User: The target is the ribosomal processing cysteine protease Prp from unclassified Bacillota, possibly a single domain of it: MTTVTVWRWGGHMVRFTVRGHSGWAEYGQDIVCSALSALTTAGANGLAQQAGVSRAVRQRYGELDCMILGSPSDSEWDRADAILETMLAGIRSIEREYPGTILVIEKNRPERGRDLQAGRCSG

The starting design is a 63-residue minibinder: NSLKKMKFKEAKKLVKELAKTSKPKNIIPDFAAAIDLYIKSRGGKVSVDDLLELHDIYFDNLQ

Predicted complex (target, then binder):
């Protein structure tokens, strides 16, 4: 099982990680790991190349960790959000197609202690 | 030249204390400023592992 963790603040994804077996494809995980690697590498590269957003990236075999550096402008955030949410949508599509192969953990920190119990309910 | 070289231990303390006082609207820019200070204090010679750990510390200690 591969774990994808995303950190959010104020509706923006500020970091994401991919962690699984140390690049071992034992038990038929090759296609899922390859798809995740392609999506998350594209997300990390897209931040720099398409959004103009600086990031710190550590990539090891079977692991990727990417955090946004600096404080992007509104237009940079617009582009970064589109890139990263498209990446996450792709990851969730794989999760649905291959149940039990991906765990997505969201660390949403919108504003601790203010809106959590009230919830900005979409209802 | 005017910046003291910040040790990683000091950077950890800085972001941990900053997390306790950062207002919600300033979470991203406050962290960005702390990271910039750390990087500049070391002449740009910082490991990505250190930056990722500082991120963990900051966001895990937000009030």
């Amino acid at each position: 099982m591969t774990t994808v963790t995303v950190w959010r603040w104020g509706g923006h994804m500020v970091r994401f990680t991919v962690r699984g077996h140390s690049g071992w494809a034992e038990y038929g995980q090759d296609i899922v790991c390859s798809a995740l690697s392609a999506l998350t590498t594209a997300g990390a590269n897209g931040l720099a190349q398409q959004a103009g957003v600086s990031r710190a990236v550590r990539q090891r075999y079977g692991e990727l960790d990417c955090m946004i550096l600096g404080s992007p402008s509104d237009s940079e955030w617009d582009r970064a959000d589109a890139i990263l949410e498209t990446m996450l949508a792709g990851i969730r599509s794989i999760e649905r197609e291959y149940p039990g192969t991906i765990l997505v953990i969201e660390k949403n920190r919108p504003e601790r202690g203010r809106d959590l119990q009230a919830g900005r309910c979409s209802g | 030249n005017s910046l003291k070289k910040m040790k990683f231990k000091e950077a950890k303390k800085l972001v941990k204390e900053l997390a306790k006082t950062s207002k919600p609207k300033n979470i991203i820019p406050d962290f960005a400023a702390a990271i910039d200070l750390y990087i500049k204090s070391r002449g740009g010679k910082v490991s990505v592992d250190d930056l990722l750990e500082l991120h963990d510390i900051y966001f895990d200690n937000l009030q």

Where does it sit?

Model: Its second and third helices lie against a site made mostly of strands. There the target offers the nonpolar side chains of Trp7, Trp9, Val14 and Met67, along with the charged Arg15, Arg58, Arg60 and Arg109. All structures and binding outcomes here are computed, and none has been measured.

User: The first step is Leu52Lys. The binder's Leu52, in helix 3, rests against the target's Arg15, Arg58, Asp65 and Met67, with a backbone hydrogen bond to Arg15. Is the predicted effect enhancing, neutral or detrimental?

Model: Strongly detrimental, and the binder can no longer be placed reliably. Lysine probably brings an unwelcome charge into a partly buried spot between arginines. The starting sequence remains the working design.

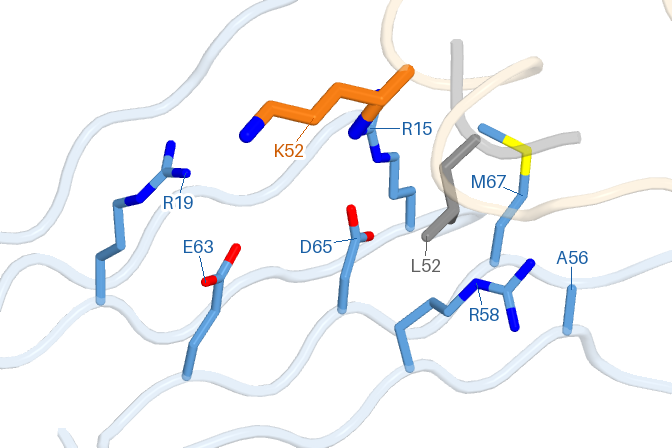
Leu52Lys, with the old side chain in gray, the new one in orange, and target residues including Arg15, Arg58, Asp65 and Met67 in blue. Throughout, dashed lines are the polar contacts of just the one model drawn; the text goes by what most predictions agree on, which may be fewer bonds.

User: The binder's His55 touches the target's Trp7, Arg15 and Met67 and hydrogen-bonds to Arg15. How does His55Ile look?

Model: Very poor: predicted binding deteriorates sharply, with no dependable pose. A branched side chain may be a bad substitute for a flat ring here.

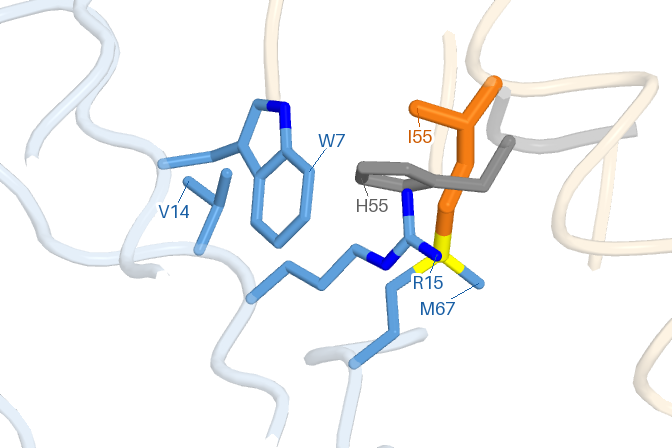
His55Ile beside the target's Trp7, Val14, Arg15 and Met67.

User: Explain what His55Glu does in place of that same ring.

Model: It greatly impairs modelled binding, and the placement is uncertain. Glutamate could in principle pair with the target's Arg15, but it likely suits the nonpolar Trp7 and Met67 poorly.

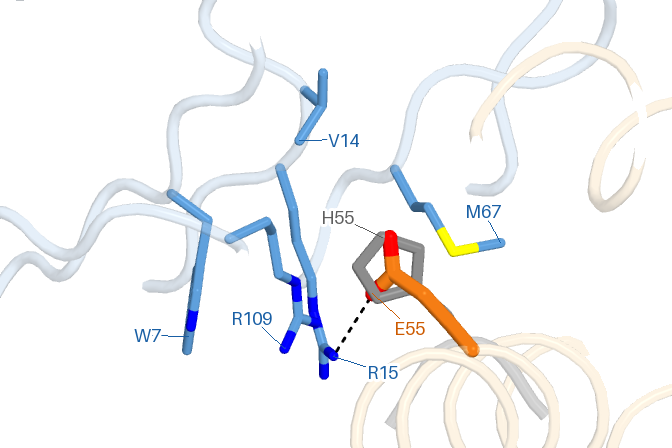
His55Glu with the target's Trp7, Arg15, Met67 and Arg109.

User: In helix 2, the binder's Phe31 leans on the target's Met67. How would you classify Phe31Tyr?

Model: Detrimental to predicted affinity. Tyr31 meets the target's Trp9 instead, as the binder's His55 and Tyr58 now do, while its Leu62 loses that contact. The added hydroxyl may push the interface into a less favorable arrangement.

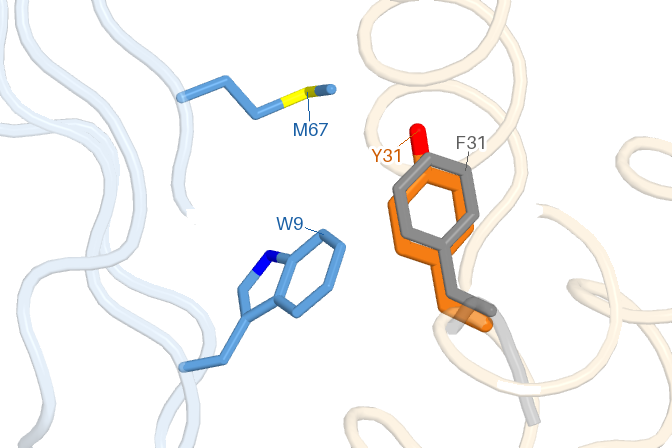
Phe31Tyr near the target's Trp9 and Met67.

User: How does Phe31Tyr/His55Trp look, changing both of those rings beside the target's Met67?

Model: Poor; computed binding falls below that of the working design. Tyr31 stays on Met67, and Trp55 touches the target's Trp7, Arg15 and Met67 without the histidine's hydrogen bond. The binder's Ile28 also leaves the target's Ser71 and Trp77. Since Phe31Tyr is unfavorable alone, the tryptophan's own effect is unclear.

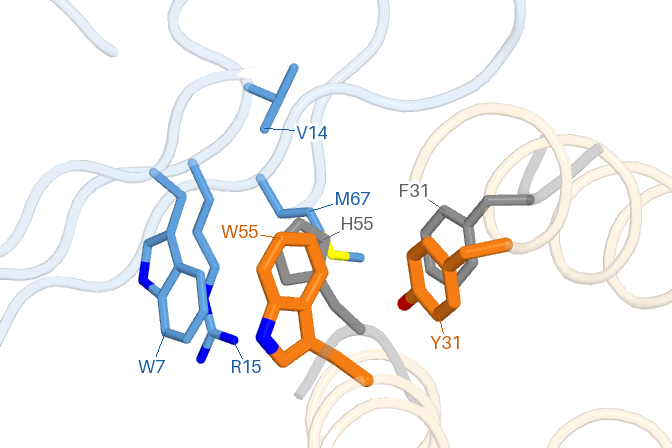
Phe31Tyr/His55Trp with the target's Trp7, Val14, Arg15 and Met67.

User: Explain what Phe31Ile/Leu52Ala does. Both original residues contact the target's Met67.

Model: It severely impairs predicted binding, leaving no trustworthy pose. Both side chains shrink, so lost nonpolar packing is a plausible cause, though their shares cannot be separated.

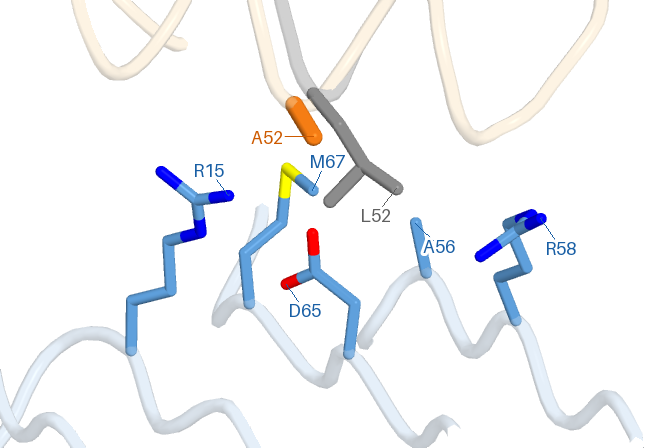
The Leu52Ala edit among the target's Arg15, Ala56, Arg58, Asp65 and Met67.

User: The binder's Asp60 forms a salt bridge with the target's Arg109. Is Asp60Tyr enhancing, neutral or detrimental?

Model: Neutral in the prediction, so it is not kept. Tyr60 finds no lasting partner, while the binder's Tyr58 reaches the target's Trp9 and its Phe59 reaches Trp7 and Lys107. Either the salt bridge matters little or the new packing offsets its loss.

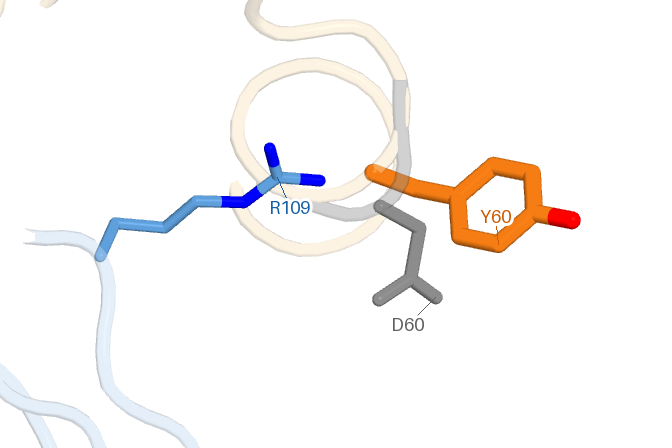
Asp60Tyr and the target's Arg109.

User: How does Leu52Gln look, replacing the leucine between the target's Arg15, Arg58, Asp65 and Met67?

Model: Very poor; expected binding drops steeply, and no clear pose emerges. Glutamine is uncharged and near leucine in size, which suggests that polarity itself is a problem here.

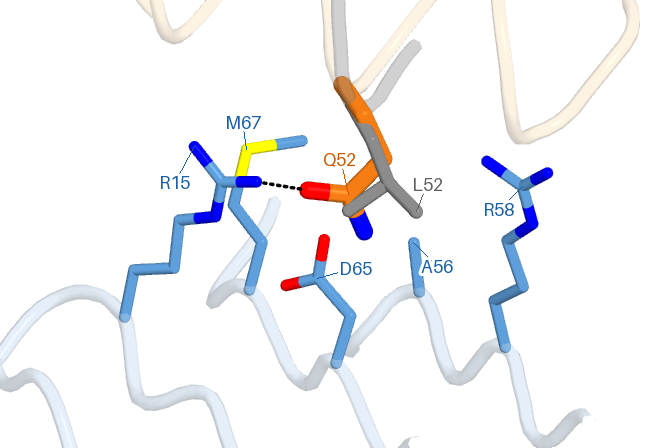
Leu52Gln facing the target's Arg15, Arg58, Asp65 and Met67.

User: Explain what His55Glu/Gln63Asp does. His55 lies against the target's Trp7, Arg15 and Met67, while the binder's terminal Gln63 only grazes Arg112.

Model: It greatly weakens predicted binding, with no reliable placement. His55Glu does that alone, and the extra acid at the tail brings no evident rescue.

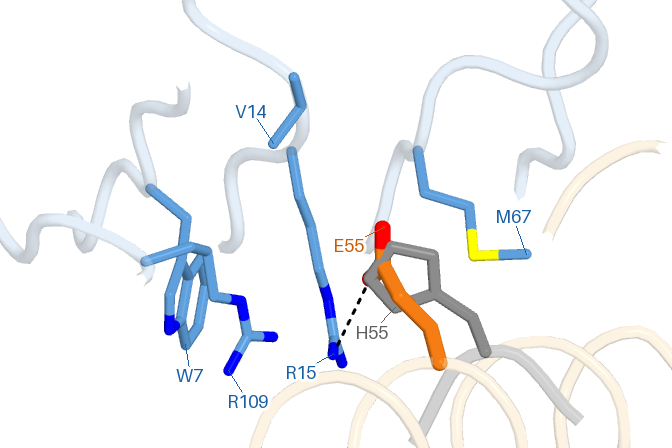
The His55Glu edit near the target's Trp7, Val14, Arg15, Met67 and Arg109.

User: Classify Leu52Phe, again at the leucine touching the target's Arg15, Arg58, Asp65 and Met67.

Model: Enhancing for predicted affinity, and it enters the working design. Phe52 keeps those neighbors and adds the target's Ala56, Val57 and Cys66. The larger nonpolar ring seems to fill this pocket better, outweighing the loss of the backbone hydrogen bond and of the binder's contacts from Phe31 to Met67 and Val48 to Ala56.

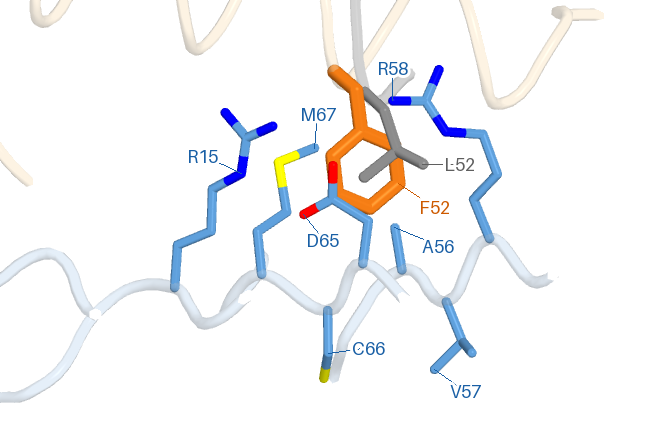
Leu52Phe with the target's Arg15, Ala56, Val57, Arg58, Asp65, Cys66 and Met67.

User: The binder's Lys25, in helix 2, has no persistent contact with the target. How does Lys25Arg look?

Model: Unremarkable, with modelled binding about the same. Arginine finds no partner either, which probably explains the indifference. Lys25 stays.

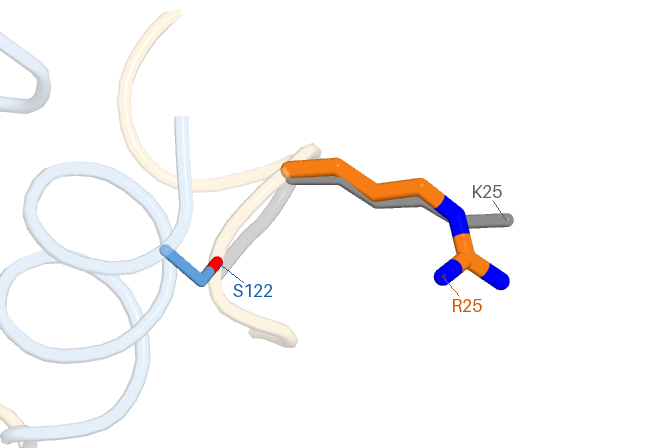
Lys25Arg and the target's Ser122.

User: Explain what Phe52Ser does, given that the ring spans the pocket from the target's Ala56 to Met67 and Arg15.

Model: It impairs predicted binding heavily, so Phe52 stays. Serine hydrogen-bonds to the target's Asp65 and makes a backbone hydrogen bond to Arg15, but the ring's packing is gone. Those polar bonds apparently cannot make up for an emptied pocket.

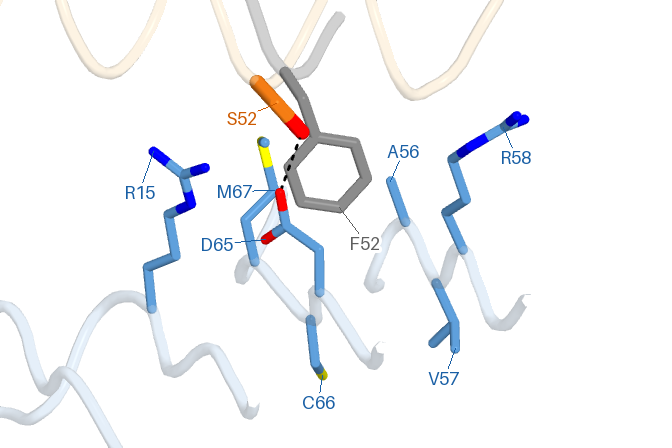
Phe52Ser among the target's Arg15, Ala56, Arg58, Asp65 and Met67.

User: The binder's Ser2 sits in a loop without stable target contact, and His55 still touches the target's Trp7, Arg15 and Met67. How would you classify Ser2Lys/His55Phe?

Model: Strongly enhancing by prediction, and both edits join the working design. Phe55 retains that packing and adds the target's Val14, though it cannot make the histidine's hydrogen bond. The binder's Phe59 gains the target's Trp7, Trp9 and Lys107, while its Pro24 loses a backbone hydrogen bond to Trp9. Lys2 has no regular partner, so a nonpolar ring on a nonpolar patch is the likelier explanation, but neither edit is tested alone.

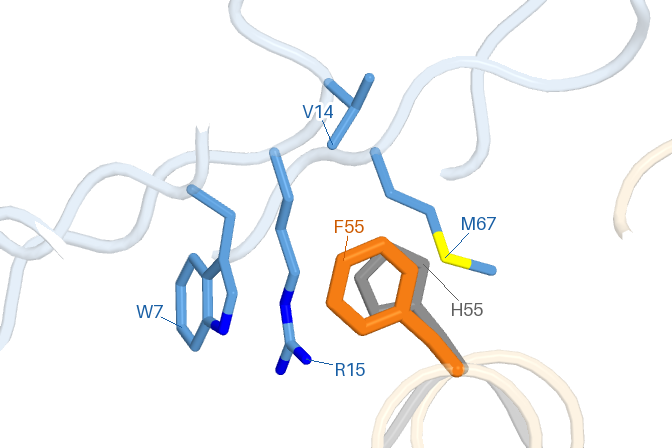
The His55Phe edit beside the target's Trp7, Val14, Arg15 and Met67.

User: In helix 3, the binder's Val48 rests on the target's Arg58. How does Val48Asp look?

Model: Unremarkable; computed binding hardly changes, and valine stays. Asp48 touches the target's Ala56 and forms no salt bridge with Arg58. Gains and losses elsewhere, mostly along helix 2, may cancel out.

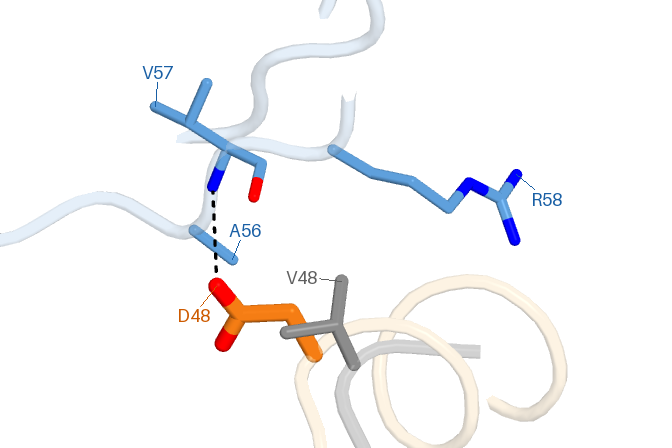
Val48Asp near the target's Ala56, Val57 and Arg58.

User: The binder's Phe59 contacts the target's Trp7, Trp9, Lys107 and Arg109, with a backbone hydrogen bond to Arg109. Explain what Phe59His does.

Model: It enhances predicted binding and is carried forward. His59 preserves those contacts and adds a hydrogen bond to Trp9, although the binder's Pro24 parts from the target's Glu111. A ring that can both pack and hydrogen-bond probably suits this mix of aromatic and charged neighbors.

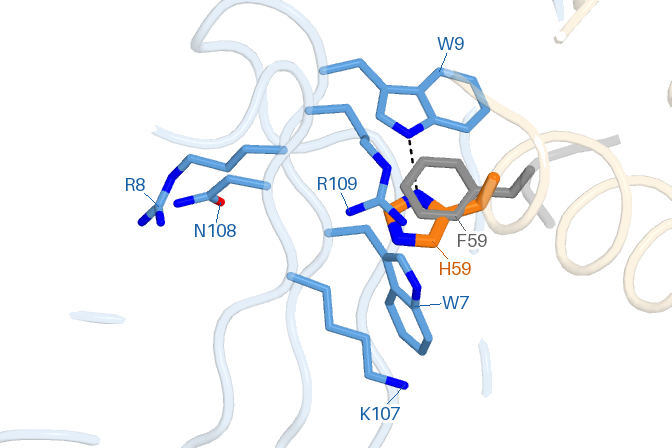
Phe59His with the target's Trp7, Trp9, Lys107 and Arg109.

User: Leu62, in the binder's tail, lies against the target's Trp9 and Arg109. Is Leu62Phe enhancing, neutral or detrimental?

Model: Neutral for expected affinity, so leucine remains. Phe62 holds the same partners and also reaches the target's Pro110, but that contact at the rim seems to add little.

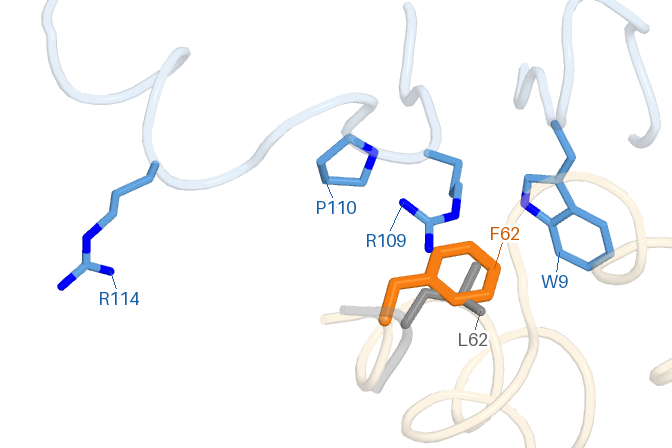
Leu62Phe beside the target's Trp9, Arg109 and Pro110.

User: The binder's Gln63 now has no consistent target contact. How does Gln63Arg look?

Model: Unremarkable, with predicted binding essentially unchanged, and it is not adopted. Arg63 only brushes the target's Arg109, Pro110 and Glu111, perhaps because the chain end is mobile.

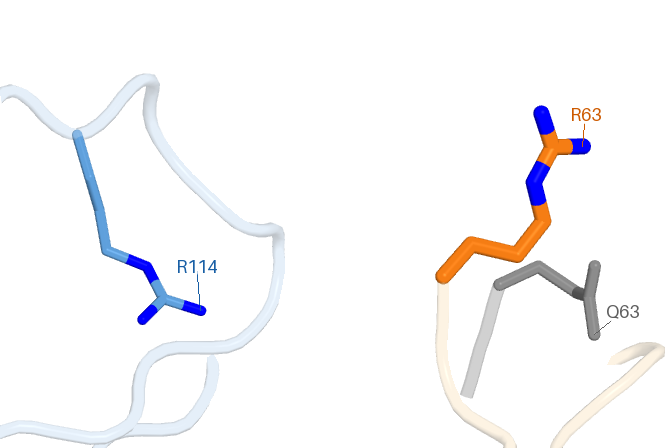
Gln63Arg and the target's Arg114.

User: Explain what His59Trp/Leu62Trp does. Both current residues touch the target's Trp9 and Arg109, and His59 also meets Trp7 and Lys107.

Model: It impairs modelled binding, so the working design stands. Trp59 extends to the target's Arg8 and Asn108 but lacks the hydrogen bond to Trp9, and Trp62 touches only Arg109. A looser hold on Trp9 may be the cause, though either edit could be responsible.

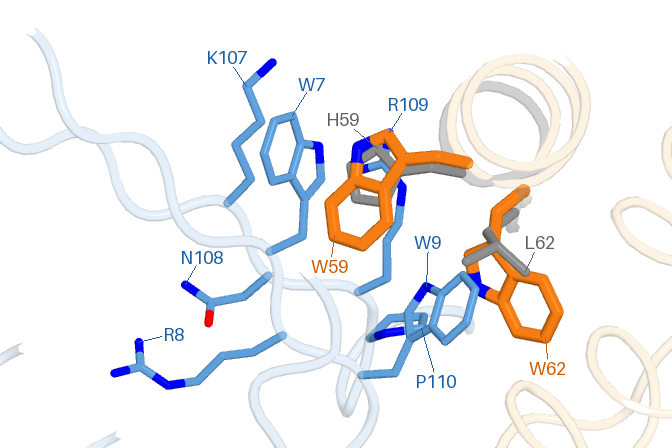
His59Trp/Leu62Trp with the target's Trp7, Arg8, Trp9, Lys107, Asn108 and Arg109.

User: Which design comes out best overall?

Model: The one carrying Ser2Lys/Leu52Phe/His55Phe/Phe59His, which has a confidently modelled interface and far better predicted binding than the start. Its sequence is: NKLKKMKFKEAKKLVKELAKTSKPKNIIPDFAAAIDLYIKSRGGKVSVDDLFELFDIYHDNLQ

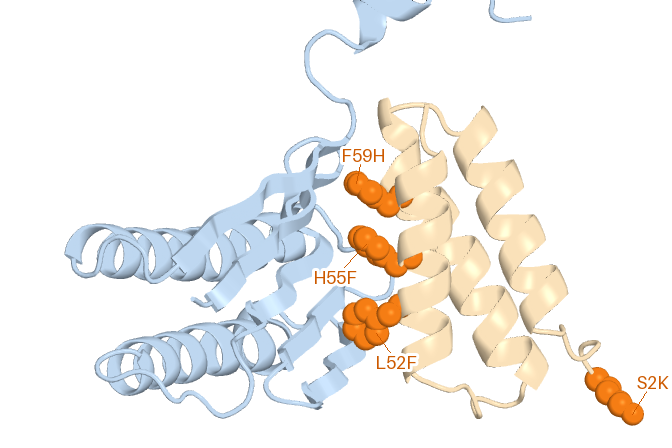
The final complex, with the target in pale blue, the binder in pale orange and the side chains that differ from the start as orange spheres.

User: So what does this target want from a binder?

Model: The predictions favor a row of rings along the binder's helix 3. Position 52 does best with phenylalanine, a large nonpolar side chain for the pocket around the target's Ala56, Cys66 and Met67. Position 55 appears to prefer a flat nonpolar ring against the target's Trp7, Val14 and Met67, though the evidence for phenylalanine comes from a paired edit. At 59, histidine is favored, combining packing with a hydrogen bond to the target's Trp9.

Around that core, the binder's Ile27, Ile28, Phe31, Tyr58 and Leu62 surround the target's Trp9. Its Asp49 pairs with the target's Arg58 and Arg60, and its Asp56 with Arg15, although no step tests those salt bridges.

The predictions disfavor polar or charged side chains at 52, isoleucine or glutamate at 55, tyrosine at 31, and tryptophans at 59 and 62 together. The single edits at 25, 48, 60, 62 and 63 make little difference. Despite the site's many arginines, its center seems to reward well-fitted nonpolar packing most.